The starting design was a 63-residue, three-helix minibinder against a bacterial HIT domain-containing protein.

Target sequence: MDHVDFNCIFCAIAAKRAPAALVYESSDALAFLDIHPITQGHVLIIPKKHCRNVFDIDDASGKSAMHAARVVARAMRIGFNADGMNLFQSSERAGGQDVFHFHFHLIPRFQGDGLMARDGNDRLMRWRARGNPTPAELDAIAEKIRAQIIEDPAQSAAEDE

Starting sequence: SREEFYEKLKKRMKKEYGDVTDEEVEEAFDNFEDLVKNYVYMPYDDKSADWFMEWYKEYRKNR

All structures and effects on binding described here were computed, and none has been checked by experiment.

Much of the interface gathered around target I9, which met binder L35 and V36 from helix 2, Y39 and V40 from the following loop, and W51 from helix 3. Binder Y39 also hydrogen-bonded to target D98, while its neighbor Y41 reached target I35, P135 and L138. Along binder helix 3, E54 formed a salt bridge with target R17, W55 hydrogen-bonded to target N7, and E58 rested against target F6.

## Variant 1: E54Y

E54Y, in helix 3, raised predicted affinity sharply. The salt bridge to target R17 gave way to a tyrosine lying against the same arginine. An aromatic ring can cover both the aliphatic stem and the flat charged end of arginine, which may have suited this spot. The variant became the parent sequence.

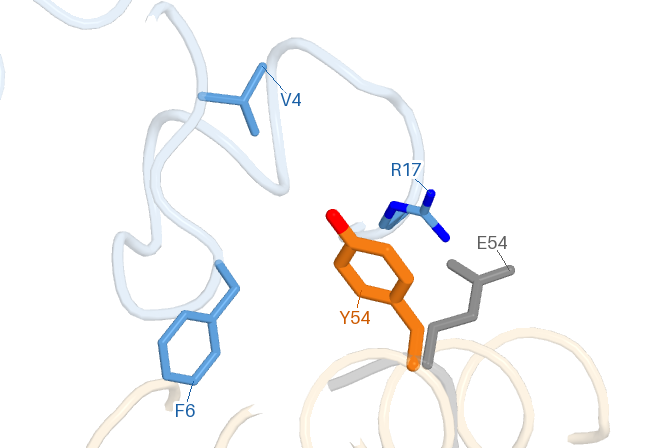
E54Y with target V4, F6 and R17, showing the old side chain in gray, the new one in orange and target residues in blue. In every panel, a dashed line is a polar contact in that particular model; a bond that most other predictions lack is treated as absent in the text.

## Variant 2: V25I, K47E, Y54E

Together, V25I, K47E and Y54E made a much poorer predicted binder, with no reliable placement on the target. In the parent sequence, V25 in helix 2 had no stable target contact, while K47 in helix 3 hydrogen-bonded to the backbone of target K16. Glutamate cannot replace lysine as a donor, and Y54E undid the earlier gain, so either may have contributed.

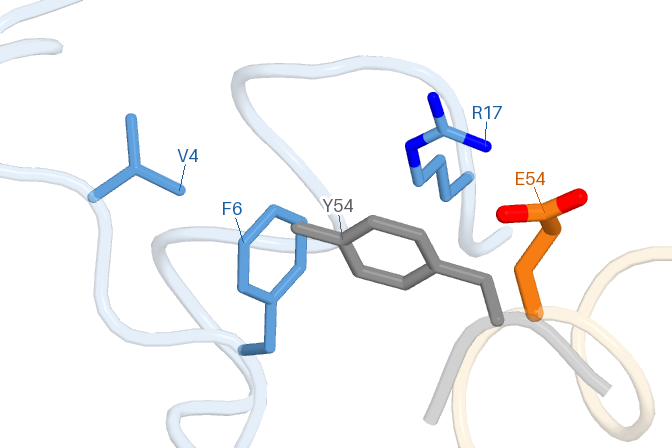
Y54E with target V4, F6 and R17.

## Variant 3: Y39F, K47E

Predicted binding was far weaker with Y39F and K47E, and the docking became uncertain. Binder Y39 had nestled against target I9, F10 and V99, and phenylalanine lacks the hydroxyl it offered to target D98. K47E again removed the donor to the target K16 backbone. The two effects could not be separated.

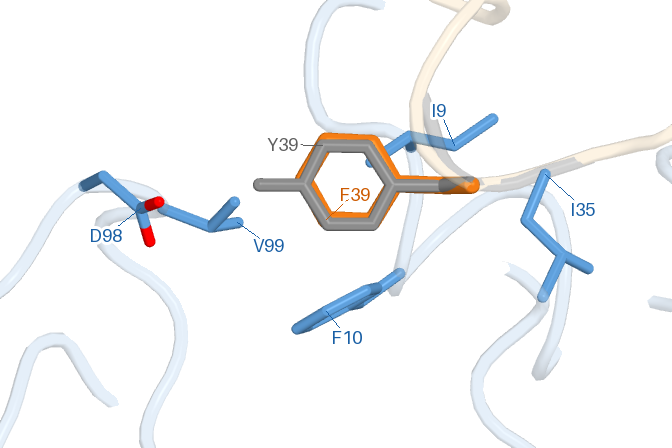
Y39F with target I9, F10, I35, D98 and V99.

## Variant 4: K37Q, W51Y

K37Q and W51Y lowered computed binding. Lysine and glutamine at position 37, in helix 2, both only grazed target I35 and H36. Binder W51 had spanned target I9, A12, R17 and A18, whereas tyrosine kept just A12 and R17. The smaller ring probably covered this patch less well, and a new contact between binder M42 and target P19 did not make up the difference.

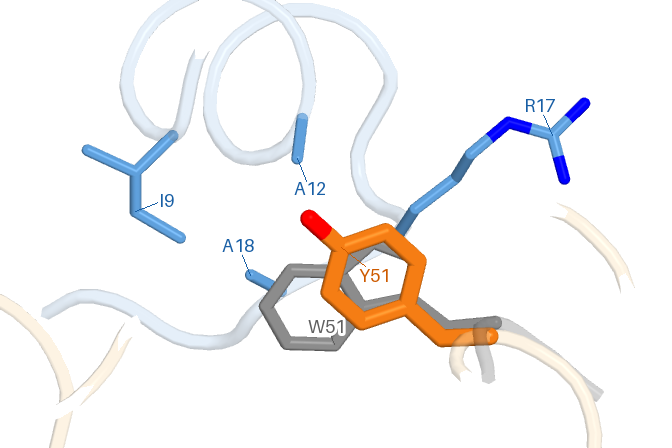
W51Y with target I9, A12, R17 and A18.

## Variant 5: V40I, Y59H

With V40I and Y59H, predicted affinity fell steeply. Isoleucine in the binder loop touched the same target residues as valine: I9, I13, A18 and P19. In helix 3, histidine lost the faint contact Y59 had made with target F6. Crowding at position 40 was possible, but these small contact changes did not explain so large a drop.

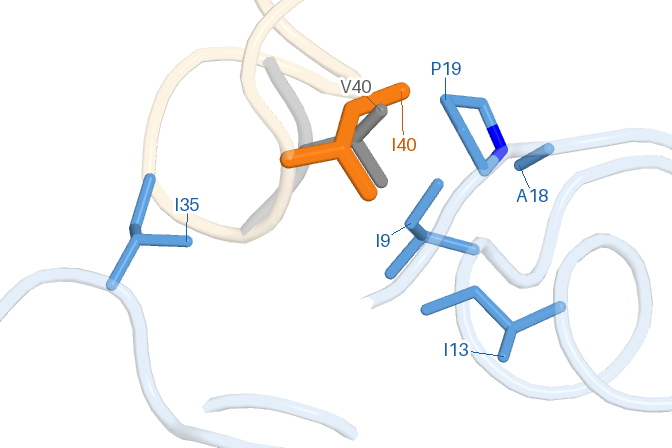
V40I with target I9, I13, A18, P19 and I35.

## Variant 6: L35M, K57E

L35M with K57E gave a better predicted binder. In the parent sequence, L35 touched target I9. The longer, more flexible methionine reached target N7 as well, although binder V36 lost its hold on I9. Position 57, in helix 3, had no lasting target contact with either charge. Methionine's reach may have helped, but neither mutation was tested alone, and both were carried forward.

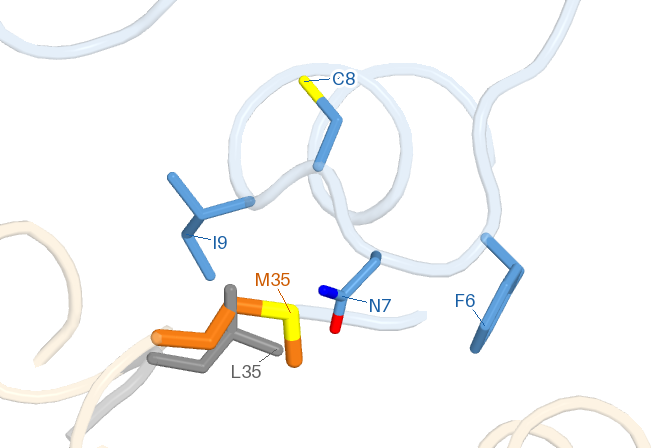
L35M with target F6, N7, C8 and I9.

## Variant 7: Y17F

Y17F left predicted binding about the same. This helix 1 position did not engage the target with or without its hydroxyl, and the parent sequence kept tyrosine.

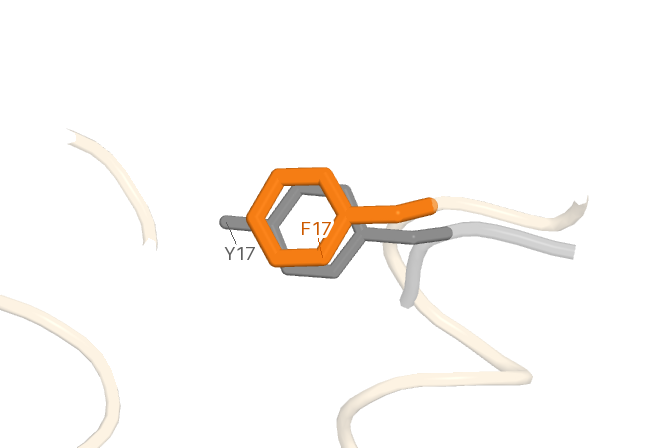
Y17F, with no target residue near enough to draw.

## Variant 8: K47P, W55Y, N62K

Computed binding went down heavily with K47P, W55Y and N62K, and no dependable complex emerged. Proline removed the donor to the target K16 backbone and could have disturbed helix 3. Binder W55 had leaned on target F6 while hydrogen-bonding to N7, an arrangement tyrosine might not reproduce. N62, near the binder's C-terminus, had only brushed target F6.

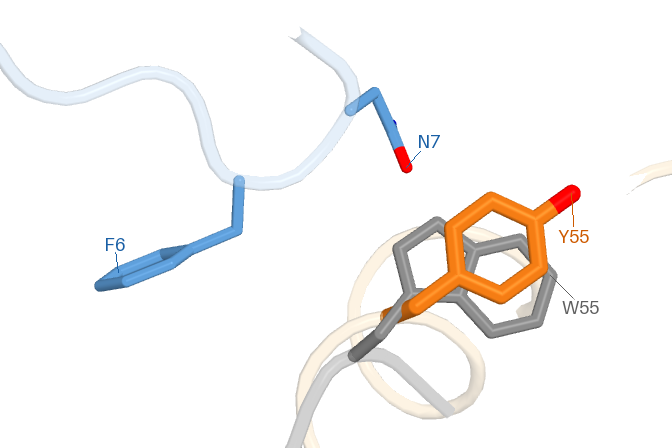
W55Y with target F6 and N7.

## Variant 9: N38D, K47I, E58L

N38D, K47I and E58L were predicted to impair binding severely, leaving the binder's position unresolved. N38 in the binder loop had lightly touched target I35 and H36, and E58 had lain against target F6. Isoleucine at 47 has no side-chain donor for the target K16 backbone, a plausible cost, though the other mutations could also have been responsible.

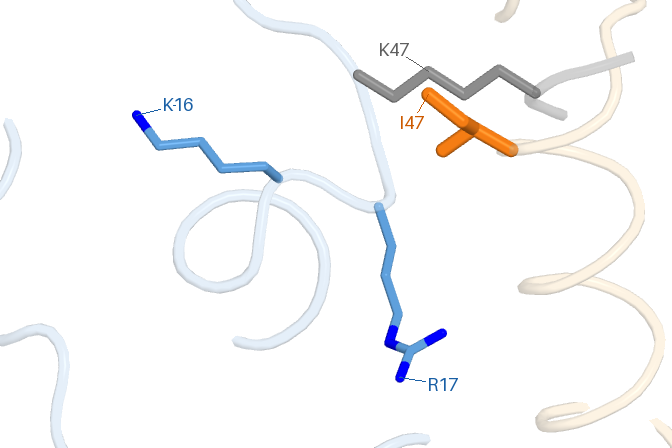
K47I with target K16 and R17.

## Variant 10: Y39N, M42F, Y54S

Predicted affinity fell with Y39N, M42F and Y54S. Asparagine at 39 kept target I9 but lost F10, V99 and the hydrogen bond to D98. Phenylalanine at loop position 42 gave up methionine's marginal contact with target P19, and serine at 54 scarcely reached target R17. The shorter side chains at 39 and 54 probably left too much target surface uncovered.

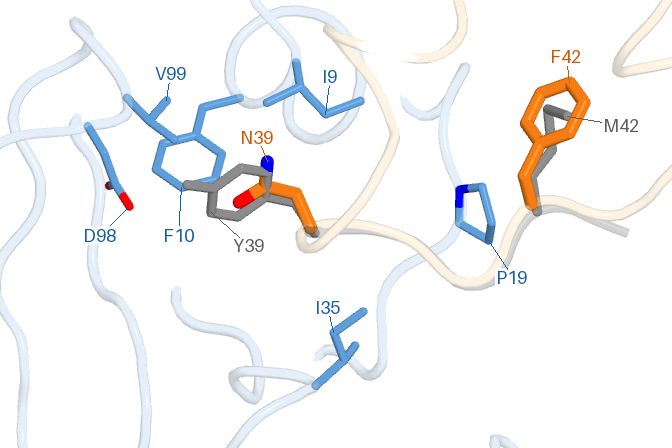
Y39N and M42F with target I9, F10, P19, I35, D98 and V99.

## Variant 11: V25I

On its own, V25I made little difference to computed binding and was not kept. Neither side chain had a persistent target contact from this part of helix 2. This suggested that the loss in variant 2 came from K47E, Y54E or both.

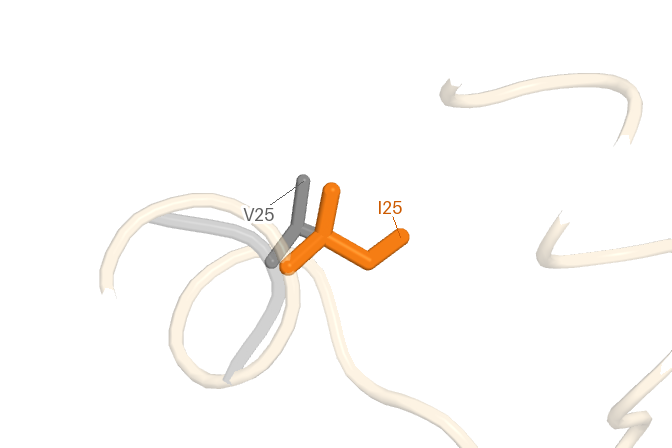
V25I, with no target residue within drawing range.

## Variant 12: Y44F

Y44F was about as good a predicted binder as the parent sequence, which stayed unchanged. Position 44 shared a loop with Y39, V40 and Y41, but neither ring made a regular contact with the target, so its hydroxyl appeared dispensable.

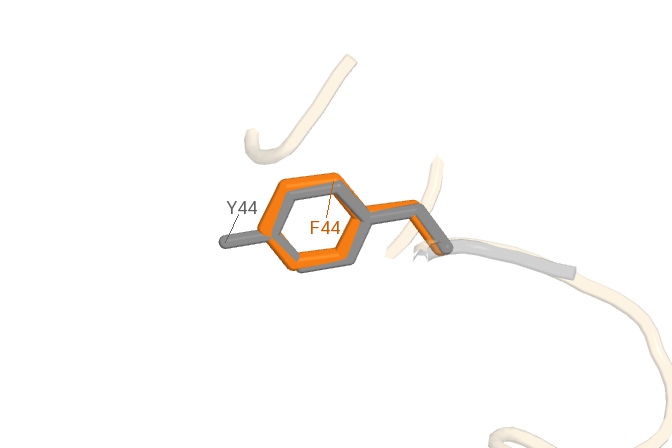
Y44F, with no target residue close enough to show.

## Variant 13: M35L, V40E, Y54S

M35L, V40E and Y54S made predicted binding much weaker, and the binder found no convincing pose. V40E introduced a charge where valine had sat among target I9, I13, A18 and P19. Burying a carboxylate on such a nonpolar surface is usually costly, making this a likely cause. The variant also replaced the methionine beside target N7 and I9 and the ring on target R17.

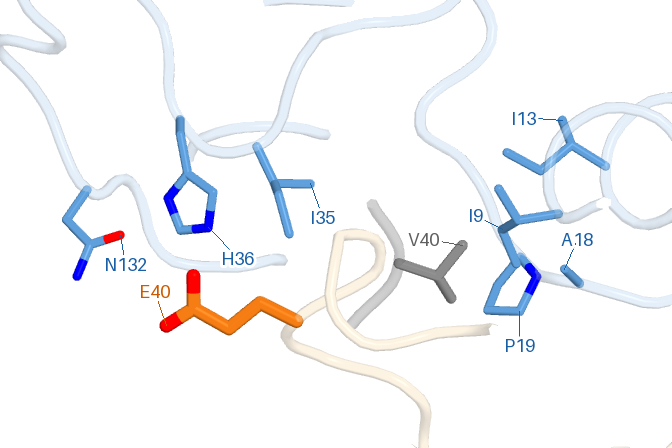
V40E, overlaid on the parent sequence's pose, with target I9, I13, A18, P19, I35, H36 and N132.

## Variant 14: M35F, Y39F, M42F

M35F, Y39F and M42F produced a large fall in predicted affinity. Phenylalanine at 35 added target C8 to N7 and I9. At 39 it kept target I9 and V99 but lost F10 and the D98 hydrogen bond, and at 42 it no longer skimmed target P19. Binder V40 also lost target A18, and binder W55 lost its hydrogen bond to target N7. The bulky ring at 35 may have displaced its neighbors.

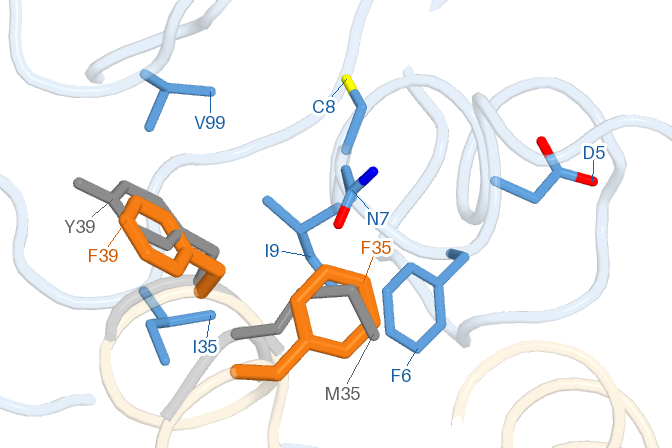
Y39F and M35F with target D5, F6, N7, C8, I9, I35 and V99.

## Variant 15: Y54D

With Y54D, computed binding held roughly level, and tyrosine was retained. Aspartate exchanged the ring's contact with target R17 for a salt bridge. The gain in variant 1 therefore could not be read as a general preference for rings over charges. Aspartate's shorter reach may have suited the site better than glutamate's, but the contacts did not distinguish them.

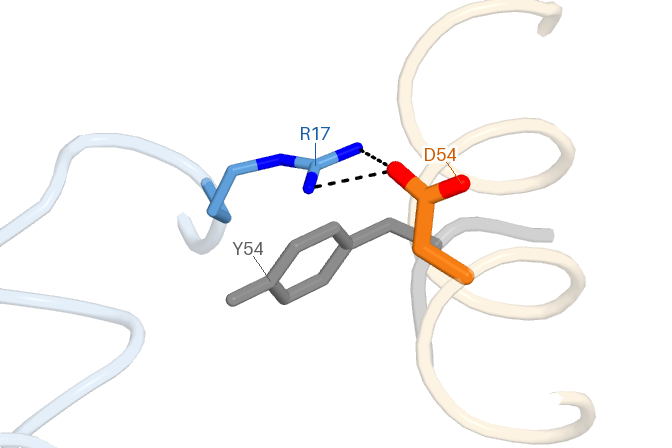
Y54D with target R17.

## Variant 16: F29Y, N31E, Y59K

F29Y, N31E and Y59K were predicted to improve binding. In helix 2, position 29 stayed clear of the target, while E31 gained a glancing contact with target N7. Lysine at 59 settled against target F6, which tyrosine had only grazed, and its long chain and positive charge can both suit an aromatic ring. Meanwhile binder M35 lost target I9 and binder Y39 lost target F10. No single mutation could be credited, and all three entered the parent sequence.

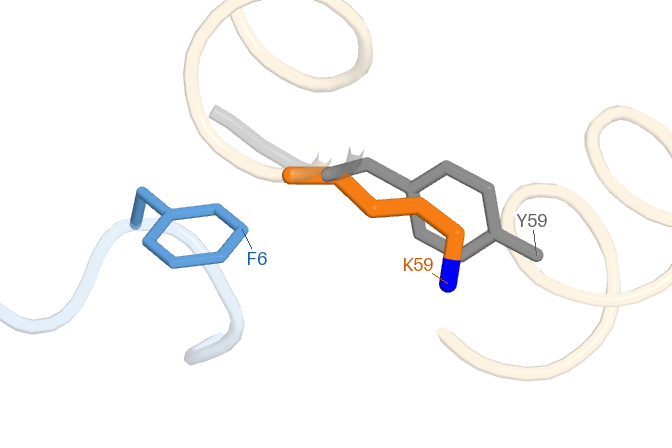
Y59K with target F6.

## Variant 17: K37S, Y39S, V40P

K37S, Y39S and V40P gave a far poorer predicted binder that could not be placed with confidence. Binder K37 had been only at the fringe of target I35. Serine at 39 removed the ring against target I9 and V99, and proline at 40 constrained the backbone where valine had met target I9, I13, A18 and P19. Together they probably disrupted the loop's fit.

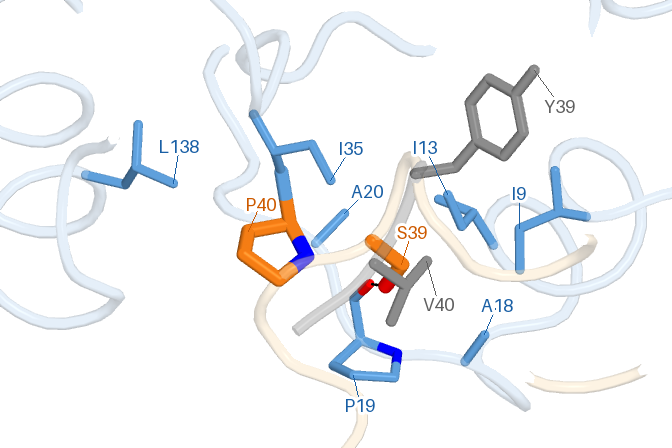
V40P and Y39S with target I9, I13, A18, P19, A20, I35 and L138.

## Variant 18: V36T, V40E, Y54S

Computed binding dropped sharply with V36T, V40E and Y54S, and the binding mode was ill defined. Threonine added polarity where V36 had just reached target I9, and serine removed the ring on target R17. As in variant 13, glutamate at 40 probably clashed with the nonpolar character of its site, though it was never tested alone.

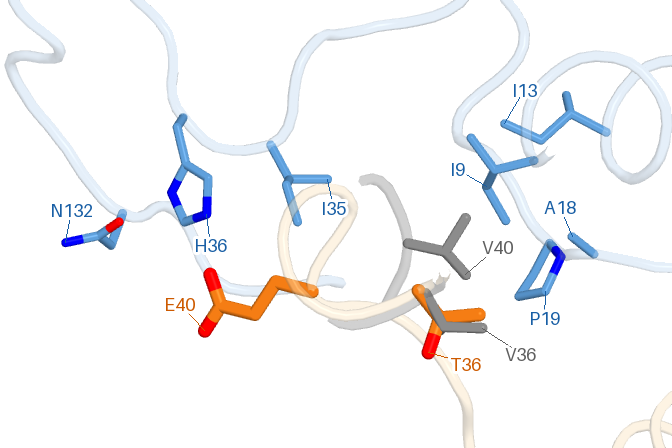
V40E and V36T, overlaid on the parent sequence's pose, with target I9, I13, A18, P19, I35, H36 and N132.

## The final design and the target's preferences

Variant 16 was the best overall, carrying F29Y, N31E, L35M, Y54Y's neighbor K57E, Y59K and the original gain E54Y. Its predicted binding was far stronger than the starting design's, and its interface was modeled with confidence.

Final sequence: SREEFYEKLKKRMKKEYGDVTDEEVEEAYDEFEDMVKNYVYMPYDDKSADWFMYWYEEKRKNR

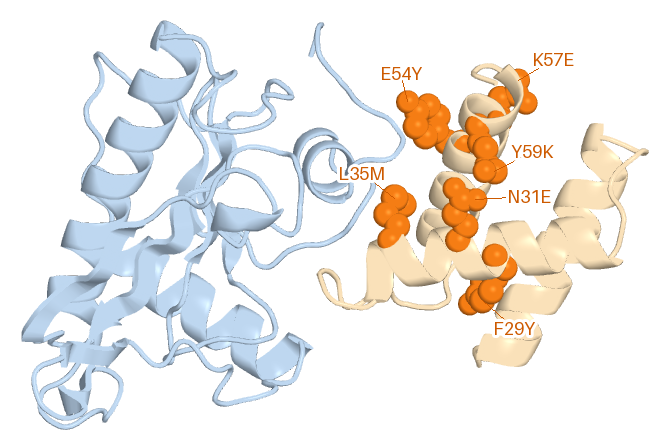
The whole final complex, with the target in pale blue, the binder in pale orange and side chains that differ from the start as orange spheres.

The predictions favored close nonpolar coverage around target I9: a small hydrophobic valine at binder position 40, tyrosine at 39 reaching target V99, and a broad tryptophan at 51 extending to target A12, R17 and A18. Binder Y41, never varied, covered target I35, P135 and L138 and hydrogen-bonded to the P133 backbone.

Along helix 3, they favored lysine at 47 as a donor to the target K16 backbone, and tyrosine or aspartate at 54 for target R17. Target F6 and N7 were served by binder M35, W55, E58 and K59, with W55 supplying both a ring and a hydrogen bond. Conservative changes at binder positions 17, 25 and 44 had little predicted effect.

The changes to avoid, all judged from combined mutations, were charge, proline or extra bulk at 40, a smaller ring at 51, serine at 54, and replacement of Y39 or K47.